Q: The target is deoxyhypusine hydroxylase: MVTEQEVDSIGQRLVDPLQPLQARFRALFTLRGLGGPSAIAWISRAFKDDSALLKHELAYCLGQMQDTRAIPVLVDVLRDTHQEPMVRHEAGEALGAIGNPEVLELLKQYSTDPVVEHVEIAVGLYN

The starting binder is a nanobody: EVQLLESGGGEVQPGGSLRLSCAASGFKFEDYYMSWYRQAPGKQREWVSTINLLDLKYYAESVKGRFTISRDNAKNTLYLQMSSLRAEDTAVYYCATALTSLELTDPNEYDYWGQGTLVTVKP

Co-folded model of the target and the binder:
């Protein structure tokens, strides 16, 4: 059983920009495997980072975790028009993968945004 | 127990400034959406501003450029800096919080509310 202190230690490595990127990715993948509200909170905080590559992987991992607790931060990322397009695109993909009906309805409001258009097509294929 | 307590309201002349505070306790402050709402006499409660999980700030058109939302996670306190105040800004101002919010401006999305602080801008 992993303690909250151990989750916090891993999360602190993820959010620390002085850590090598490889170590930050390992922390991210560990949090993805652990899951739960604390892991999601740490991944969510990491979206304040400057690295588009890291932020893309945060969104990707949140989509893989299939936890509706990740929905708020992914929506925040998608709404941020100053955010890197690759990060916004992956946030939309993650929201689609989670598949919450209320979120899919929200995504329709962005139907003219290239990020959201791709997500809507994928959802339509699985009907 | 979740508690939200607004302060900083009062009387001010048109064009004046006020800074509202909302002291929070009973939850992990930085993991919550925080918003300001206001309610003028005889009117419906109106969304004013939201700060999201990434500290992105959103404003109603009526206050954009005049109001600034911010928070201090170390002090568990939400702020609203109000400037260039107008008579139509007279209202009771409420802070509100939610763990999740898909519609930032929908008051039904907010789980906890303060009791409010009165701001009066003299005509």
């Amino acid at each position: 059983m992993v303690t909250e202190q151990e989750v916090d230690s891993i999360g602190q490595r993820l959010v620390d920009p002085l850590q090598p990127l490889q170590a930050r990715f390992r922390a991210l993948f560990t949090l993805r495997g652990l899951g739960g509200p604390s892991a999601i909170a740490w991944i969510s905080r990491a979206f304040k980072d400057d690295s588009a590559l890291l932020k893309h992987e945060l969104a990707y991992c949140l989509g893989q975790m299939q936890d509706t607790r990740a929905i708020p931060v992914l929506v925040d990322v998608l709404r941020d028009t100053h955010q890197e397009p690759m990060v916004r695109h992956e946030a939309g993909e993650a929201l689609g993968a989670i598949g919450n009906p209320e979120v899919l309805e929200l995504l329709k409001q962005y139907s003219t945004d290239p990020v959201v258009e791709h997500v809507e097509i994928a959802v339509g294929l699985y009907n | 127990e979740v508690q939200l307590l607004e302060s900083g309201g009062g009387e001010v002349q048109p064009g004046g400034s006020l800074r509202l505070s909302c002291a929070a306790s009973g939850f992990k402050f930085e993991d919550y959406y925080m918003s300001w709402y206001r309610q003028a006499p005889g009117k419906q409660r109106e969304w004013v501003s939201t700060i999201n999980l990434l500290d992105l700030k959103y404003y109603a058109e009526s206050v954009k450029g005049r109001f600034t939302i911010s928070r201090d996670n170390a002090k568990n306190t939400l702020y609203l800096q109000m400037s260039s105040l107008r008579a139509e800004d007279t209202a009771v101002y409420y802070c509100a919080t939610a763990l999740t919010s898909l519609e930032l401006t929908d008051p039904n999305e907010y789980d906890y509310w303060g009791q409010g602080t009165l701001v009066t801008v003299k005509p």

A: All the structures and binding outcomes here are predictions, not measurements.

Q: Numbering each chain sequentially, what does E to Q at position 30 of the binder do?

A: Predicted affinity falls. E30, in CDR1, forms a salt bridge with the target's R45, and with glutamine no reliable binding pose emerges. Glutamine is similar in size but neutral, which suggests that the negative charge matters.

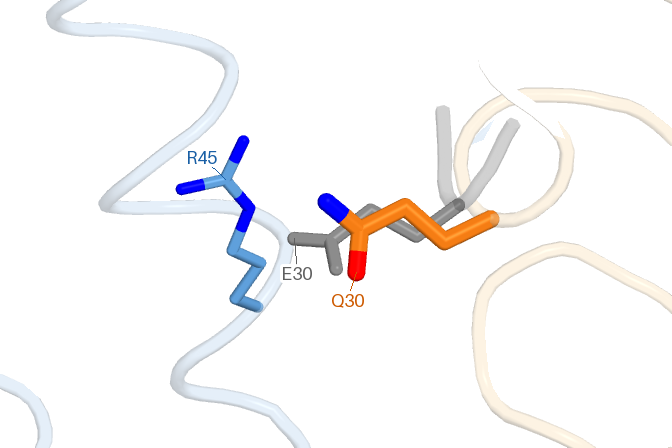
E to Q at position 30 beside target R45, with the old side chain gray, the new one orange and target residues blue. Only one of the repeated predictions is pictured each time, with dashes for its possible hydrogen bonds; the text follows the consensus of the predictions, so the two can differ.

Q: What about E to W at position 30?

A: This is also a predicted loss. Tryptophan can stack against arginine, but it cannot replace the salt bridge to target R45, and the binder's placement becomes uncertain. The starting sequence remains the working design.

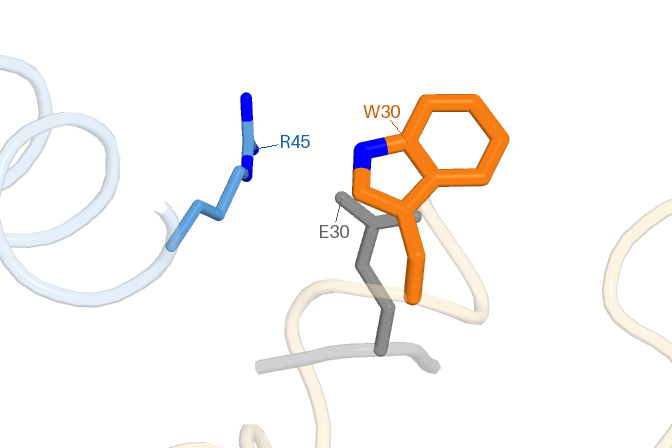
E to W at position 30, next to target R45.

Q: And L to I at position 54, together with S to E at position 101?

A: The pair is predicted to be severely damaging. L54, in CDR2, rests against target F47, V73 and D76, while S101, in CDR3, only grazes target R79. The variant has no dependable pose. Isoleucine branches closer to the backbone and may fit that helical surface poorly, but the two swaps cannot be judged separately. Neither is kept.

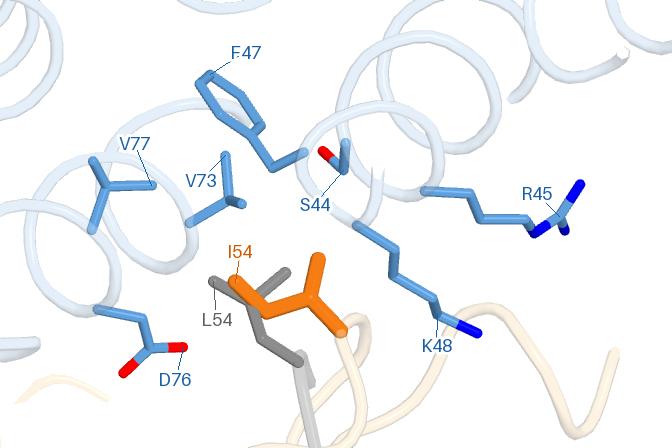
L to I at position 54, among target residues including F47, V73 and D76.

Q: How does T to M at position 100 fare?

A: It is predicted to be tolerated, with little change. Both side chains lean from CDR3 onto target P72, so methionine's length finds no new partner. Elsewhere, the binder's Y33 stops packing against target D76. The working design keeps threonine.

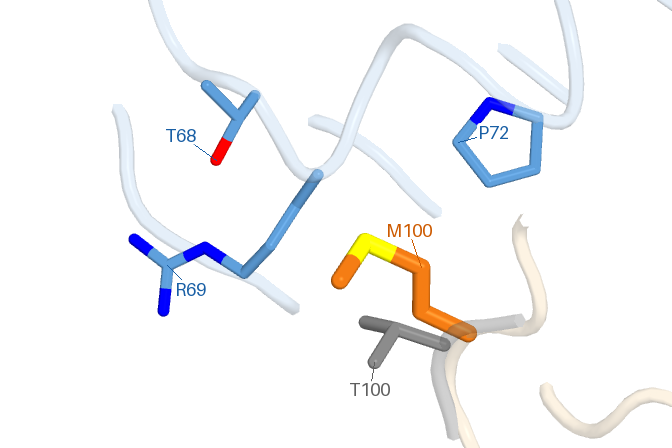
T to M at position 100 near target T68, R69 and P72, with the old binder overlaid on the new pose.

Q: What happens with S to A at position 101?

A: Predicted affinity rises, and A101 enters the working design. Alanine lacks serine's hydroxyl but brushes target R79 just as lightly. Its binder neighbour L102 gains packing against target I71, so the benefit may be indirect, through how CDR3 sits.

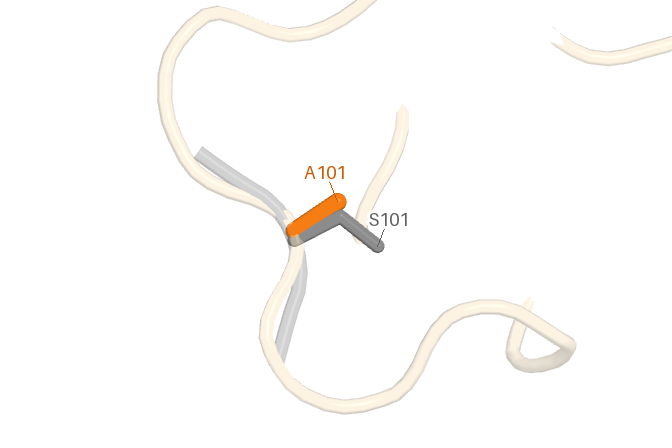
S to A at position 101, with no target residue near enough to draw.

Q: The next step is L to Y at position 53. What follows?

A: A large predicted loss, so leucine stays. This CDR2 residue hydrogen-bonds through its backbone to target D76. Tyrosine has the same backbone, yet gives no convincing pose. Its larger ring may keep the loop from approaching closely enough to make that bond.

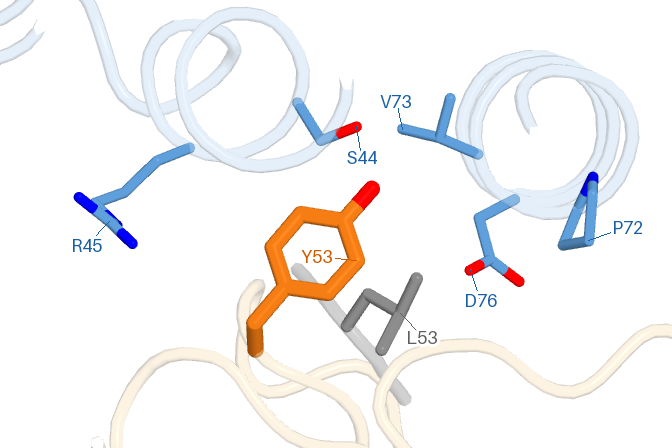
L to Y at position 53, with target residues including P72, V73 and D76.

Q: And D to E at position 55?

A: Predicted affinity falls sharply, and the swap is dropped. D55, in CDR2, makes a salt bridge with target K48, whereas the glutamate variant cannot be placed with confidence. The charge is unchanged, so the extra methylene probably spoils the geometry.

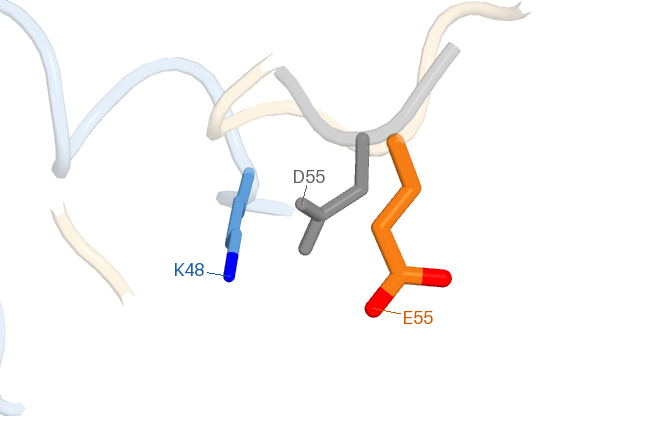
D to E at position 55, beside target K48.

Q: With A101 in place, what does E to Q at position 30 do?

A: It is again predicted to be damaging. The salt bridge to target R45 dwindles to a glancing contact. The binder's K28 gains a salt bridge to target D8, and its L56 and Y58 reach target D76, but its Y33, N52 and L54 each lose some packing. The new contacts apparently do not compensate, and E30 stays.

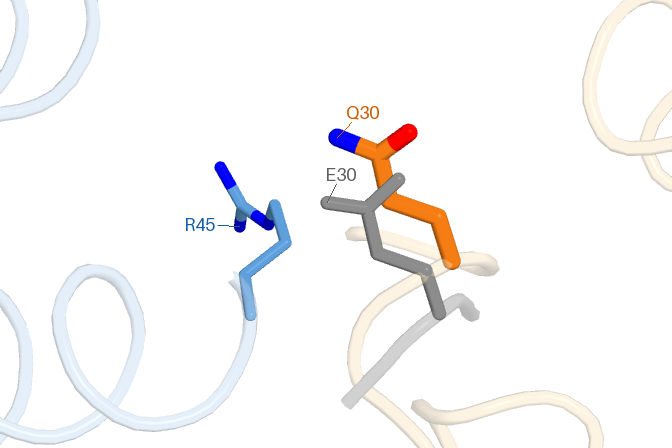
E to Q at position 30, shown with target R45.

Q: What about T to F at position 100?

A: That is predicted to be advantageous, and it is carried forward. Where threonine lies against target P72, phenylalanine reaches P37, I40 and R69. A broad, rigid ring plausibly covers this surface better than threonine or flexible methionine. Other contacts move too: the binder's K28 pairs with target D8 and its L53 meets target S44, while its L54 loses packing against target D76 and V77.

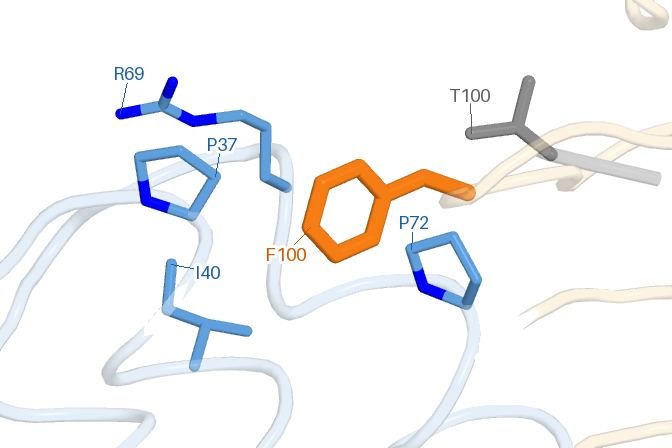
T to F at position 100, with target P37, I40, R69 and P72.

Q: How does Y to Q at position 33 turn out?

A: Predicted affinity falls. Y33, in CDR1, lies against target P72 and D76 and hydrogen-bonds to D76. Glutamine can form hydrogen bonds too, but here it hardly reaches D76. The binder's L102 also loses its packing with target L106.

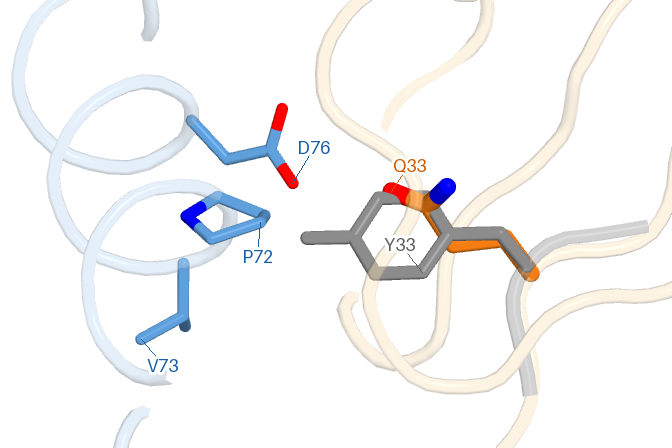
Y to Q at position 33, near target P72, V73 and D76.

Q: And Y to N at position 33?

A: Another predicted loss, so tyrosine remains. The shorter asparagine holds no lasting contact with the target. Together, the two amides suggest that this position needs both a ring for packing and the reach to bond with target D76.

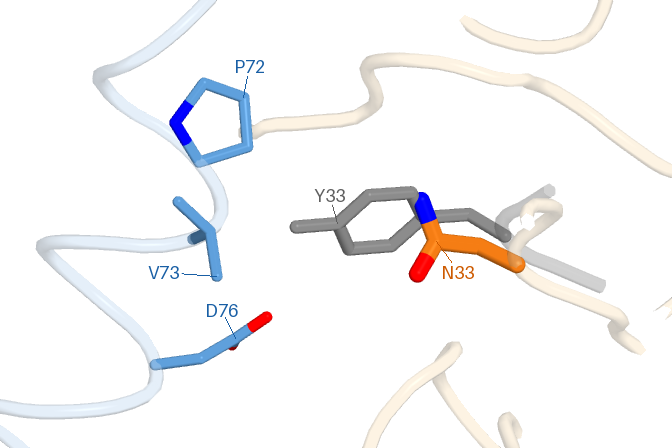
Y to N at position 33, near target P72, V73 and D76.

Q: What comes of L to N at position 56 with L to E at position 99?

A: A predicted gain, and both join the working design. In CDR2, L56 presses a nonpolar side chain against the target's acidic D76 and D80. N56 keeps the packing with D80 and adds a hydrogen bond to it, which seems a better match for a polar patch. In CDR3, position 99 trades faint contacts with target P37 and A41 for one with P72.

The pose also shifts. The binder's L53 settles onto target P72 and V73, its N52 packs against target D76 instead of hydrogen-bonding to it, and its K28 loses the bridge to target D8. Neither swap can be credited alone.

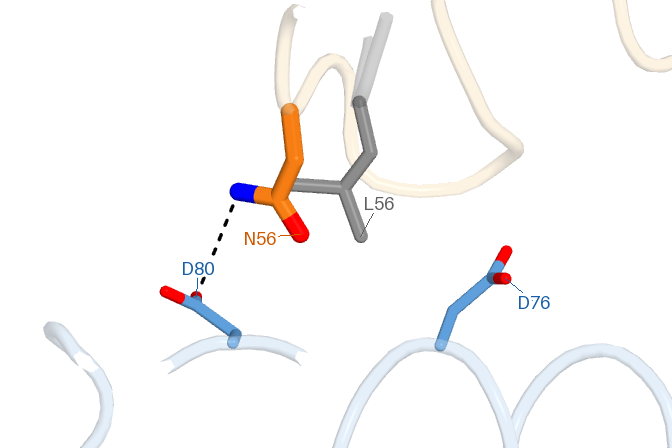
L to N at position 56, beside target D76 and D80.

Q: What does L to F at position 54 do?

A: Predicted affinity falls steeply, so L54 stays. Leucine nestles among target F47, V73, D76 and V77. Phenylalanine exchanges V73 for K48, and the binder moves. Its D31 gains a salt bridge to target K48, but E30 loses its bridge to target R45, and Y33 its hydrogen bond to the backbone of target P72. The ring is probably too bulky to fit without displacing these CDR1 contacts.

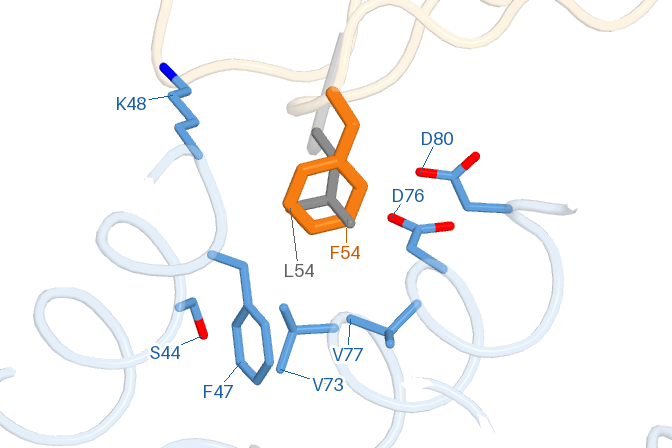
L to F at position 54, among target residues including F47, K48, V73 and V77.

Q: And a step combining F to L at position 100 with E to W at position 103?

A: The combination is predicted to be damaging, and neither swap is kept. In the working design's current pose, F100 covers target I71, P72 and V75, while leucine reaches only P72. Further along CDR3, E103 merely skims target R79, whereas tryptophan packs against L106 and Q109. Lost coverage at position 100 may outweigh that addition, though this step does not isolate it.

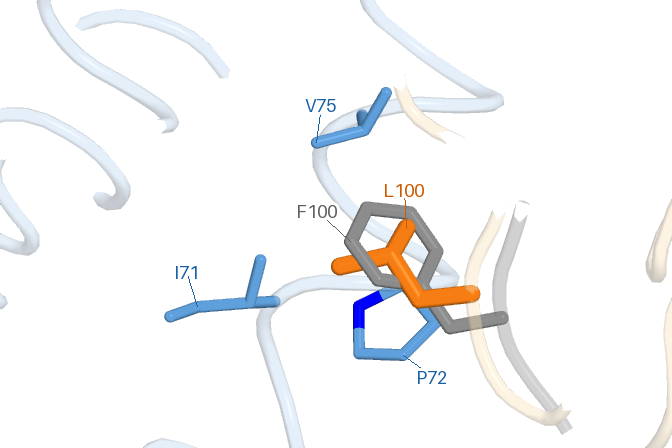
F to L at position 100, with target I71, P72 and V75.

Q: What about K to T at position 28?

A: Predicted affinity rises, and threonine is kept. In the working design, K28 of CDR1 has no persistent target contact. T28 lightly touches target R45, and the binder's E30 now packs against that arginine too. Removing a positive charge near R45 may help, although the contacts change too little to settle the reason.

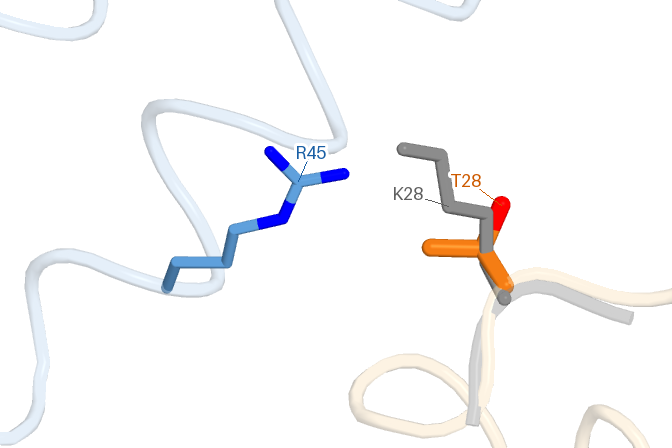
K to T at position 28, near target R45.

Q: Which design is best overall?

A: The one carrying T28, N56, E99, F100 and A101, a large predicted gain over the start with a confidently modelled interface: EVQLLESGGGEVQPGGSLRLSCAASGFTFEDYYMSWYRQAPGKQREWVSTINLLDNKYYAESVKGRFTISRDNAKNTLYLQMSSLRAEDTAVYYCATAEFALELTDPNEYDYWGQGTLVTVKP

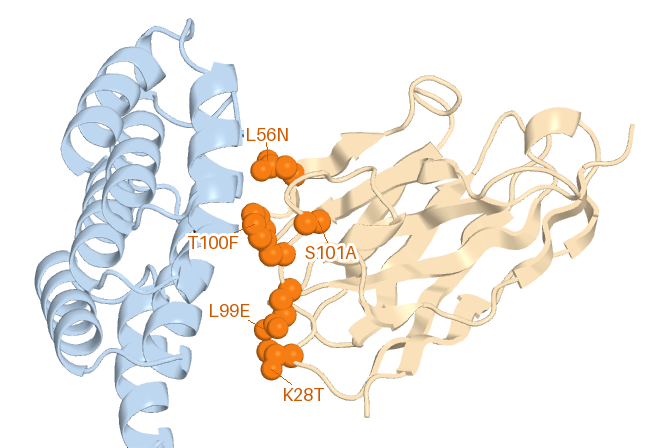
The whole final complex, with the target pale blue, the binder pale orange and side chains that differ from the start as orange spheres.

Q: What does this target want from a binder?

A: The predictions favor acidic side chains facing its basic helix: binder E30 and D31 against target R45, and the short D55 against target K48. Target D76 is a hub, hydrogen-bonded by the binder's Y33 and the backbone of L53, with N52 packed alongside. Leucines at binder positions 53 and 54 suit the nonpolar surface of target F47, P72, V73 and V77.

In CDR3, they favor an aromatic ring at 100 over target I71, P72 and V75, and alanine at 101. The binder's L102 lies against target E102 and L106 and bonds through its backbone to R79. Threonine is preferred to lysine at binder position 28, while N56, bonded to target D80, is supported only together with E99.

They argue against removing the charge at 30, replacing tyrosine with an amide at 33, lengthening the acid at 55, or putting aromatic bulk at 53 or 54.